The target is a STAS domain-containing protein from Streptomyces.

Target sequence: MSERTERSHRPDRETESTPDVDIVGRAAVVRPVGEIDIDTAPSLSRALAHALTFVATSRADRVVADCTRVTFCDSSGLNALLAARLRAVEAGTTIHLTNPAPQLQRLLQITGAATLFPRQDPT

Starting minibinder: SIPAYLLALVLSGELVEMRKSPDIPGAEVFRLKRKRPAETLKRMFRAEGYTASVRKEGDLWRVLTKKN

This is the structural model for those sequences.
């Protein structure tokens, strides 16, 4: 009866969120935590690739990398983002960034890559 | 230009790491796989008025830059 119980207005999309991808409206959201470096960038790459499958199957329209909990991101992390962006463009979408840490902002600026990743305020 | 070159180095996987120097305030460190790109990056930074040096670090090439 009540929409807040078994029959929520958010059907299988929310229950199909995974540990590495959160589905929020039409966004497939990846929320890395901590440092993104050569040891952890592969996990970011896998999560972004997973998020893009939701776009490929029309479960999402875009990918968001939410960097609120990212404390450090080196060139390995930027490479992962750039590779994912290339795949996103092939699928007719892009990678949005939210809350990039100052160190990631510096990396985006010094490489000239800042314009490649639209900023999206957290919803 | 330095931004375009750095982006190319990121895309090719040639730039392994970029971070602030832990020892020298205002300095940045770039770690590259090959010598020639590291020497090129050094020369480009020097042309822009930076102090820049290259040294071999294990299997990588370390470029240290600091704006004067």
């Amino acid at each position: 009866m009540s929409e807040r119980t078994e029959r929520s207005h958010r059907p299988d999309r929310e229950t199909e969120s995974t540990p590495d991808v959160d589905i929020v409206g039409r966004a497939a959201v990846v929320r890395p935590v901590g440092e993104i470096d050569i040891d952890t960038a592969p996990s970011l790459s896998r999560a972004l690739a997973h998020a893009l499958t939701f776009v490929a199957t029309s479960r999402a329209d875009r990918v968001v990398a939410d960097c609120t909990r990212v404390t450090f991101c080196d060139s390995s992390g930027l490479n992962a983002l750039l590779a994912a962006r290339l795949r996103a463009v092939e699928a007719g979408t892009t990678i949005h960034l939210t809350n990039p840490a100052p160190q990631l902002q510096r990396l985006l600026q010094i490489t000239g890559a800042a314009t490649l990743f639209p900023r999206q305020d957290p919803t | 230009s330095i931004p375009a070159y750095l982006l190319a180095l990121v895309l090719s996987g040639e730039l392994v790491e970029m971070r602030k120097s832990p020892d020298i305030p205002g300095a940045e460190v770039f770690r590259l796989k090959r010598k020639r790109p590291a020497e090129t990056l050094k020369r480009m930074f020097r042309a822009e008025g930076y102090t820049a040096s290259v040294r071999k670090e294990g299997d990588l090439w370390r470029v240290l830059t600091k704006k004067n």

Every structure and every effect on binding described here is a computational prediction, not a measurement.

## Candidate 1: Met18Glu and Arg19Gly

Met18Glu with Arg19Gly yields a binder predicted to grip the target far less firmly than the starting sequence, which remains our working design. Both positions lie on the binder's first strand, where Met18 rests against the target's Arg106 and Leu107, and Arg19 against its Phe72. After the changes, the binder cannot be placed reliably. A charge beside a leucine may be costly, as may a flexible glycine within a strand, but the two effects cannot be separated here.

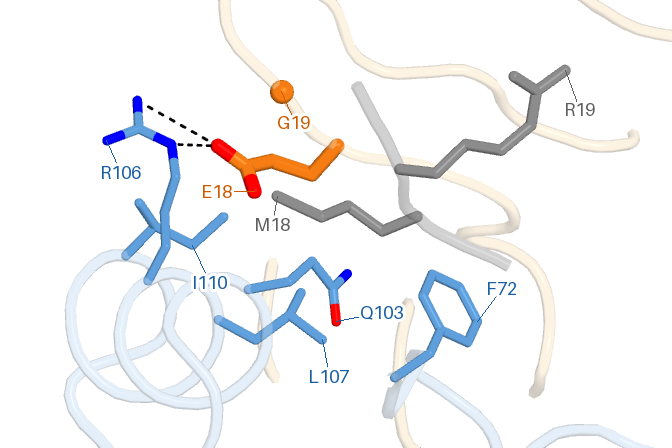
Met18Glu and Arg19Gly, with old side chains in gray, new ones in orange, and target residues including Phe72, Arg106 and Leu107 in blue. These views use one predicted model apiece and draw its polar contacts as dashes; the text goes by what most predictions agree on, which may be fewer bonds.

## Candidate 2: Val10Gln and Leu11Ile

Computationally, the binder carrying Val10Gln and Leu11Ile binds much less favorably than the working design. In the binder's first helix, Val10 nestles against the target's Leu78 and Asn79 and hydrogen-bonds to that asparagine through its backbone, while Leu11 meets the target's Leu82. The variant has no convincing docked position. Putting a long, polar glutamine in place of a compact, nonpolar valine is the more drastic change and the likelier cause.

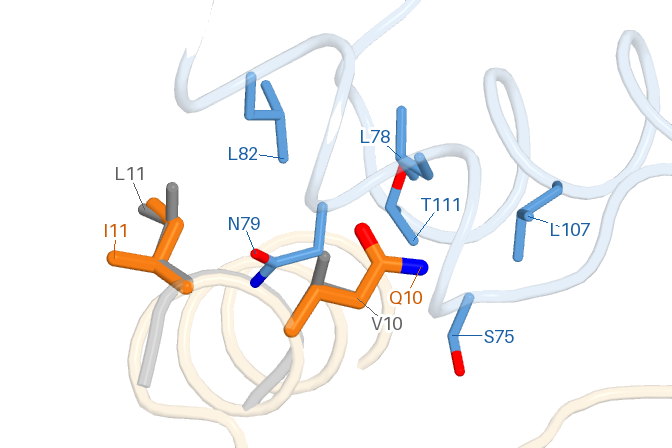
Val10Gln and Leu11Ile, overlaid on the earlier design's pose near the target's Leu78, Asn79 and Leu82.

## Candidate 3: Leu7Val and Arg19Val

With Leu7Val and Arg19Val, the predicted association seems to deteriorate sharply. In the working design, Leu7 reaches from the first helix to the target's Thr111, and Arg19 lies against the target's Phe72. Valine is shorter than either and may fail to span those gaps, though the modelled complex is too uncertain to show whether it does.

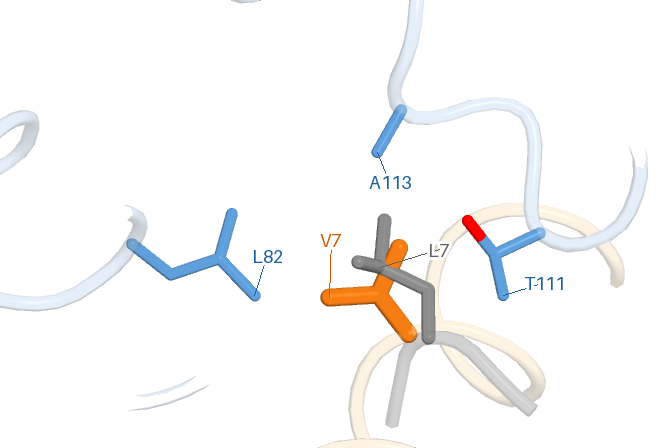
Leu7Val beside the target's Leu82, Thr111 and Ala113.

## Candidate 4: Pro3Ser and Leu11Pro

With Pro3Ser and Leu11Pro in place, the binder is expected to bind about as well as before, and the working design stays as it is. The binder's Pro3 leans on the target's Thr111, whereas serine hydrogen-bonds to the backbone of the target's Ile110. Proline at binder position 11 gives up the target's Leu82 and only grazes its Asn79.

Elsewhere, the binder's Phe45 gains contact with the target's Ile110, and its Val10 loses the hydrogen bond to the target's Asn79. The gains and losses may cancel, and Leu11 appears dispensable, at least in this combination.

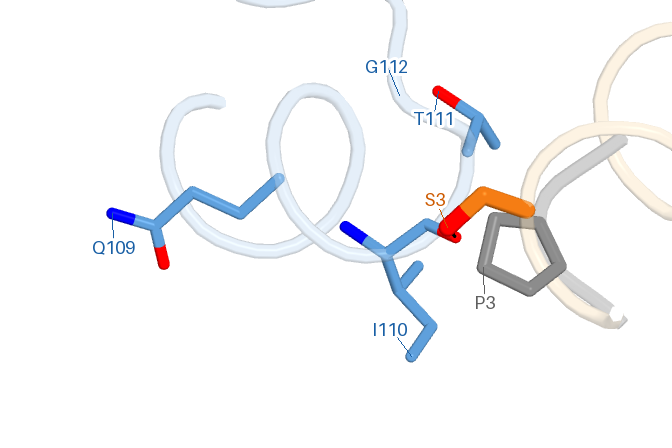
Pro3Ser beside the target's Gln109, Ile110, Thr111 and Gly112.

## Candidate 5: Phe30Tyr

Phe30Tyr yields a binder predicted to hold the target less firmly than the working design does. Phe30, on the binder's second strand, only brushes the target's Ile110, yet adding a hydroxyl leaves the binder without a dependable placement. So light a contact hardly explains the result. Perhaps the ring's surroundings have no room or no partner for a polar group.

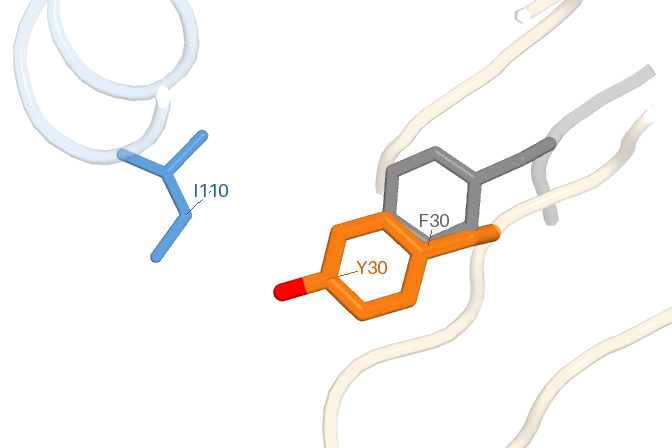
Phe30Tyr next to the target's Ile110.

## Candidate 6: Pro3Ala and Glu28Ala

In the computation, the binder carrying Pro3Ala and Glu28Ala compares very unfavorably with the working design. The binder's Pro3 normally touches the target's Thr111, and its Glu28, on the second strand, lies against the target's Arg106 and forms a salt bridge with it. Alanine cannot supply that opposite charge, and no clear binding arrangement emerges. The missing bridge is a reasonable suspect, although this pair does not isolate it.

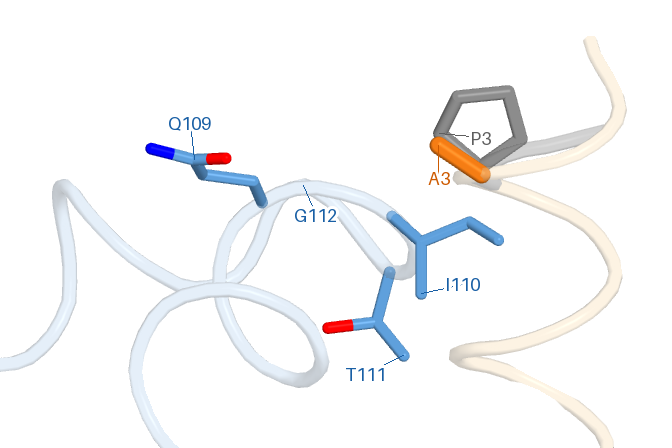
Pro3Ala, overlaid on the earlier design's pose near the target's Ile110 and Thr111.

## Candidate 7: Leu64Ile

With Leu64Ile, the modelled association seems to improve, and the change joins the working design. Position 64 is on the binder's fourth strand, and neither leucine nor isoleucine makes lasting contact with the target there, so contacts do not explain the gain. Side chains that branch close to the backbone, as isoleucine does, generally suit strands, and this one may steady the binder's own fold.

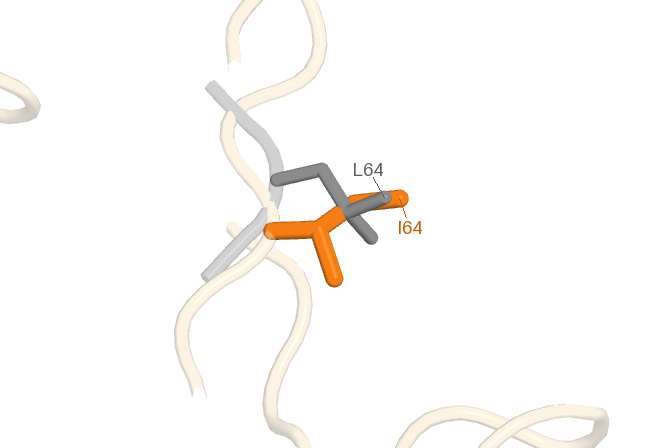
Leu64Ile, with no target residue close enough to be drawn.

## Candidate 8: Pro3Phe and Val10Leu

Once Pro3Phe and Val10Leu are in place, the binder is expected to bind far worse. Both enlarge side chains on the first helix, where Pro3 meets the target's Thr111 and Val10 fits against its Leu78 and Asn79. The variant finds no trustworthy position on the target. One reading is that this helix sits too close to the surface to accept extra bulk at one or both sites.

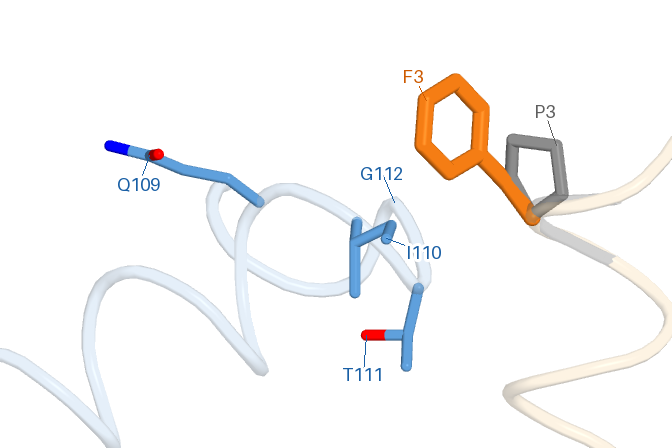
Pro3Phe, superimposed on the earlier design's pose beside the target's Ile110, Thr111 and Gly112.

## Candidate 9: Pro3Ala and Glu17Arg

Pro3Ala with Glu17Arg gives a binder predicted to grip more firmly, and both changes are carried forward. Alanine keeps proline's contact with the target's Thr111. On the binder's first strand, Glu17 only skims the target's Phe72, Asp74 and Ser75, while arginine settles against that phenylalanine. The binder's Glu28 also regains close contact with the target's Arg106.

A better fit against the aromatic ring could account for the gain, as could removing a negative charge near the target's Asp74, but neither change is tested alone. Since Ala3 is acceptable here, Glu28Ala looks more likely to be the problem in candidate 6.

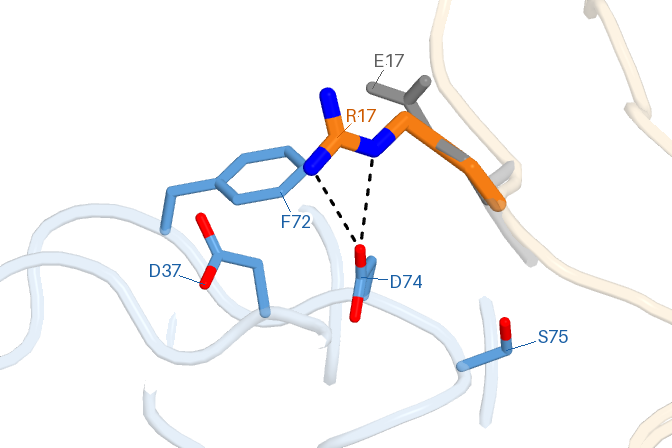
Glu17Arg among the target's Asp37, Phe72, Asp74 and Ser75.

## Candidate 10: Ala3Gly

Computationally, the binder carrying Ala3Gly binds less favorably than the working design. Without its methyl group, position 3 goes from resting on the target's Thr111 to scarcely reaching it or the neighboring Ile110. The binder's Met18 also loses a backbone hydrogen bond to the target's Gln103, although its Arg17 picks up the target's Asp74. That methyl probably matters both as a contact and because alanine supports a helix better than glycine does.

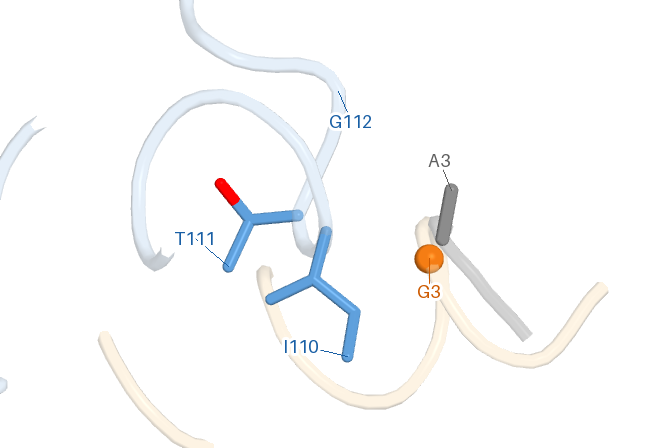
Ala3Gly beside the target's Ile110, Thr111 and Gly112.

## Candidate 11: Lys20Pro

With Lys20Pro, the predicted association seems to hold, and the change is not adopted. Lys20, on the binder's first strand, has no consistent contact with the target, and proline makes only a glancing one with the target's Gln103. Proline often disrupts strands, so its tolerance suggests that the interface asks little of this position.

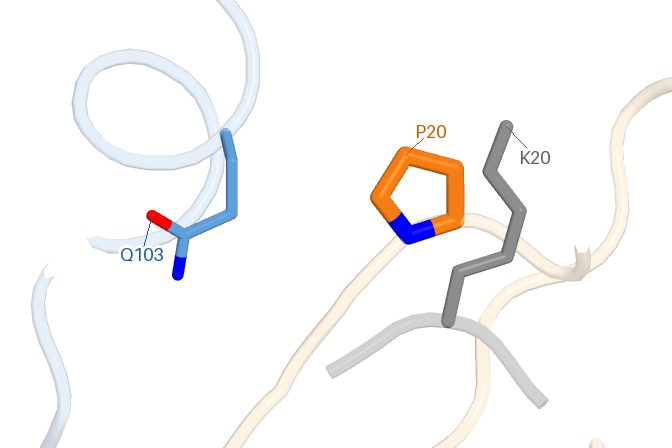
Lys20Pro near the target's Gln103.

## Candidate 12: Met18Gln

With Met18Gln in place, the prediction is for much worse binding. The binder's Met18 lies across the target's Arg106 and Leu107 while its backbone hydrogen-bonds to the target's Gln103. Glutamine is similar in length but polar, and with it the complex is no longer well defined. Taken with the glutamate in candidate 1, this single change suggests that the site needs methionine's nonpolar character.

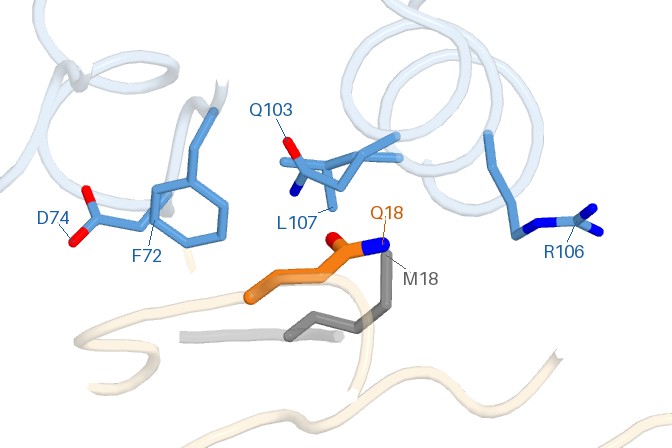
Met18Gln with target residues including Gln103, Arg106 and Leu107.

## Candidate 13: Val16Ser and Phe30Ala

Val16Ser with Phe30Ala yields a binder whose predicted grip is far weaker. In the working design, Val16 on the first strand makes a backbone hydrogen bond to the target's Ser75, and Phe30 now sits against the target's Ile110. The variant cannot be docked with any certainty. Serine could in principle keep a backbone bond, so the damage may come from a less stable strand, the missing aromatic ring, or both.

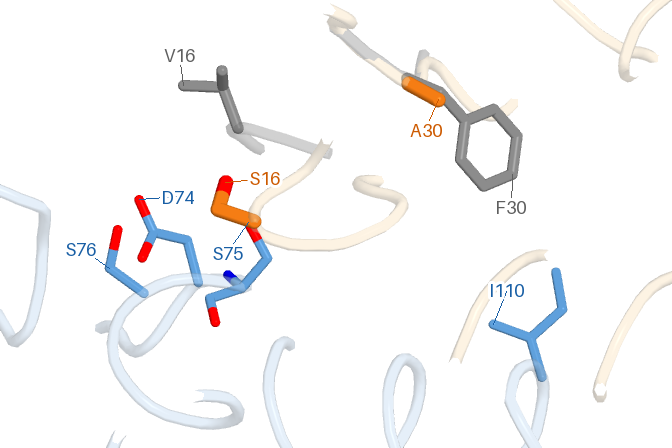
Val16Ser and Phe30Ala, overlaid on the earlier design's pose with the target's Asp74, Ser75, Ser76 and Ile110.

## Candidate 14: Ala3Ser and Val10Ile

The binder carrying Ala3Ser and Val10Ile is computed to bind much less favorably than the working design. Its Ser3 keeps contact with the target's Thr111 and adds a hydrogen bond to the backbone of the target's Ile110. Its Ile10 retains valine's interactions with the target's Leu78 and Asn79 and also reaches the target's Ser75. Meanwhile, the binder's Leu6 loses touch with the target's Thr111.

These contacts do not readily explain so large a drop. Serine is tolerated in candidate 4, which hints that the larger isoleucine may nudge the helix out of its best fit.

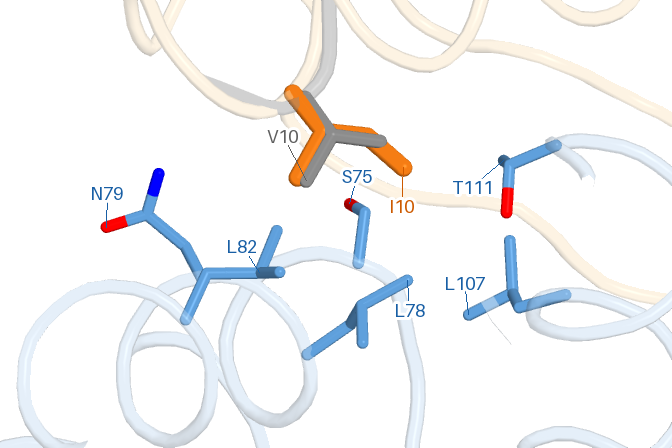
Val10Ile with target residues including Ser75, Leu78 and Asn79.

## Candidate 15: Ala3Met and Leu6Tyr

With Ala3Met and Leu6Tyr, the modelled association seems to deteriorate severely. The binder's Ala3 and Leu6 sit about a helical turn apart, both against the target's Thr111, and the leucine also covers the target's Ile110. Both replacements are bigger, and the binder's position becomes unresolved. Crowding is a plausible cause, as in candidate 8.

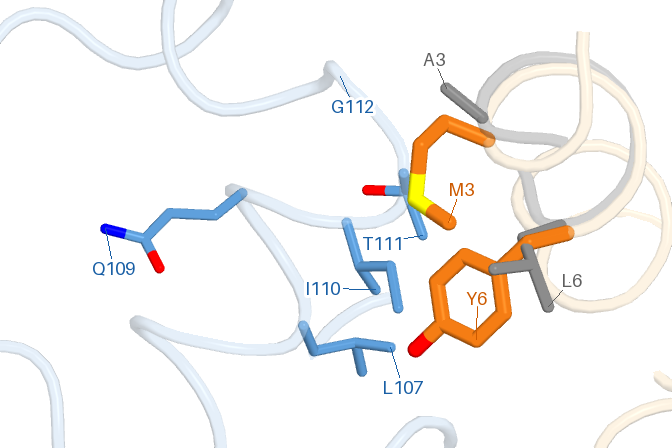
Ala3Met and Leu6Tyr, superimposed on the earlier design's pose near the target's Leu107, Ile110 and Thr111.

## Candidate 16: Leu6Ala and Val10Lys

Given Leu6Ala and Val10Lys, the binder is expected to bind far worse. Alanine removes most of the side chain that meets the target's Ile110 and Thr111, while lysine brings a long, charged group to the spot where valine meets its Leu78 and Asn79. No reliable complex results. Either change could spoil the nonpolar face of the binder's first helix.

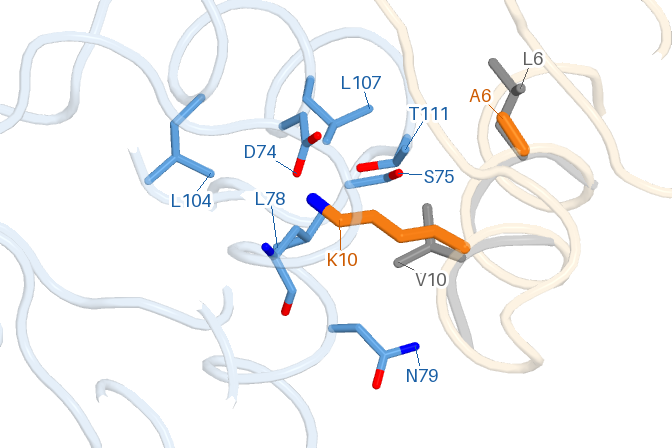
Leu6Ala and Val10Lys, overlaid on the earlier design's pose near the target's Leu78, Asn79 and Thr111.

## Candidate 17: Leu7Ala and Glu28Val

Leu7Ala with Glu28Val produces a binder predicted to grip far less firmly. Alanine shortens the side chain that reaches the target's Thr111, and valine cannot form the salt bridge to its Arg106. Where this variant would sit is unclear. The result echoes candidates 3 and 6 and suggests that the binder's Leu7 and Glu28 are worth keeping, though each is changed only alongside another residue.

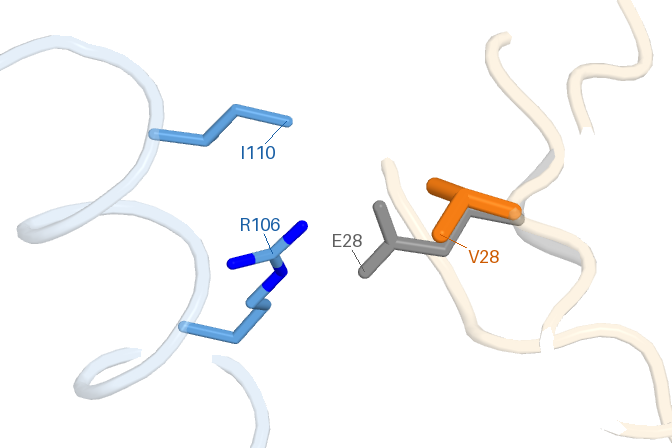
Glu28Val, laid over the earlier design's pose beside the target's Arg106 and Ile110.

## Candidate 18: Val16Ile and Arg17Asp

Computationally, the binder carrying Val16Ile and Arg17Asp binds more favorably than the working design, and both changes are kept. Like valine, the binder's Ile16 hydrogen-bonds to the target's Ser75, now backbone to backbone. Its Asp17 keeps arginine's contact with the target's Phe72 and adds one with the target's Asp74.

Two neighboring aspartates would ordinarily repel, so charge does not explain this gain. Since both arginine and aspartate appear in improved candidates, fit may matter more than charge at position 17. Alternatively, isoleucine may supply the benefit.

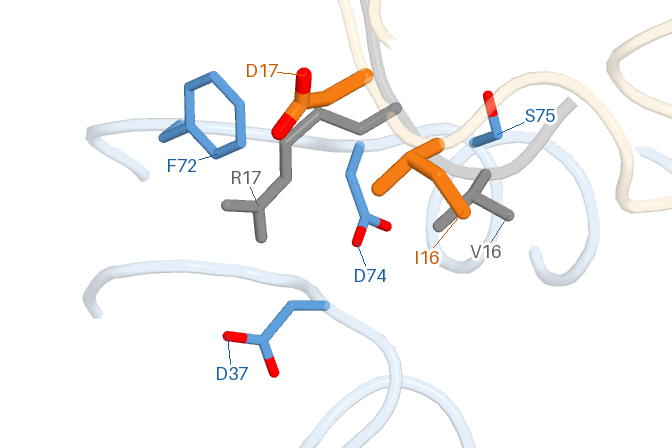
Val16Ile and Arg17Asp among the target's Asp37, Phe72, Asp74 and Ser75.

## The resulting design

Candidate 18 is the best design overall, with predicted binding far better than the start and a confidently modelled interface. It differs from the starting sequence by Pro3Ala, Val16Ile, Glu17Asp and Leu64Ile.

Final sequence: SIAAYLLALVLSGELIDMRKSPDIPGAEVFRLKRKRPAETLKRMFRAEGYTASVRKEGDLWRVITKKN

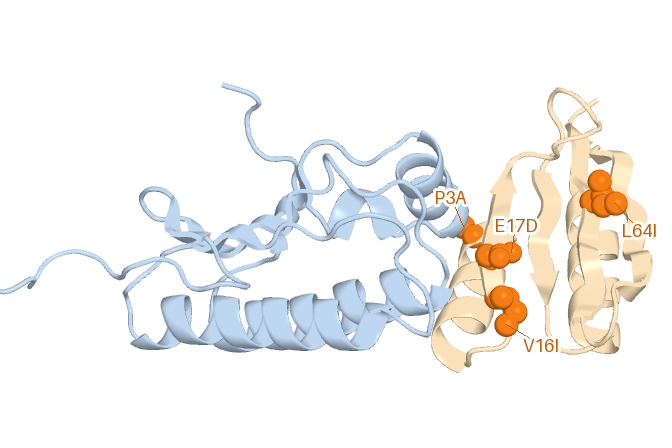
The whole final complex, with the target in pale blue, the binder in pale orange, and side chains that differ from the start as orange spheres.

## What this target wants from a binder

The predictions favor a closely fitting nonpolar face on the binder's first helix. That means a small alanine at position 3 and leucines at 6 and 7 over the target's Ile110 and Thr111, plus a compact valine at 10 beside its Ser75, Leu78 and Asn79. Every candidate that replaces the binder's Leu6, Leu7 or Val10 fares far worse, though each carries two changes.

Along the strands and the adjoining loop, the predictions favor backbone hydrogen bonds from binder positions 15 and 16 to the target's Ser75, with valine or isoleucine at 16. Binder residues 17 and 19 should reach the target's Phe72, and either charge is acceptable at 17. The binder's nonpolar Met18 covers the target's Arg106 and Leu107, its acidic Glu28 pairs with that arginine, and its Phe30 meets the target's Ile110. Away from the interface, isoleucine is preferred to leucine at binder position 64.

The clearest things to avoid in the binder, each shown by a single change, are glutamine at 18, tyrosine at 30 and glycine at 3. Paired changes also argue against bulky residues at 3, larger or polar ones at 10, trimming the leucines at 6 and 7, and removing the negative charge at 28.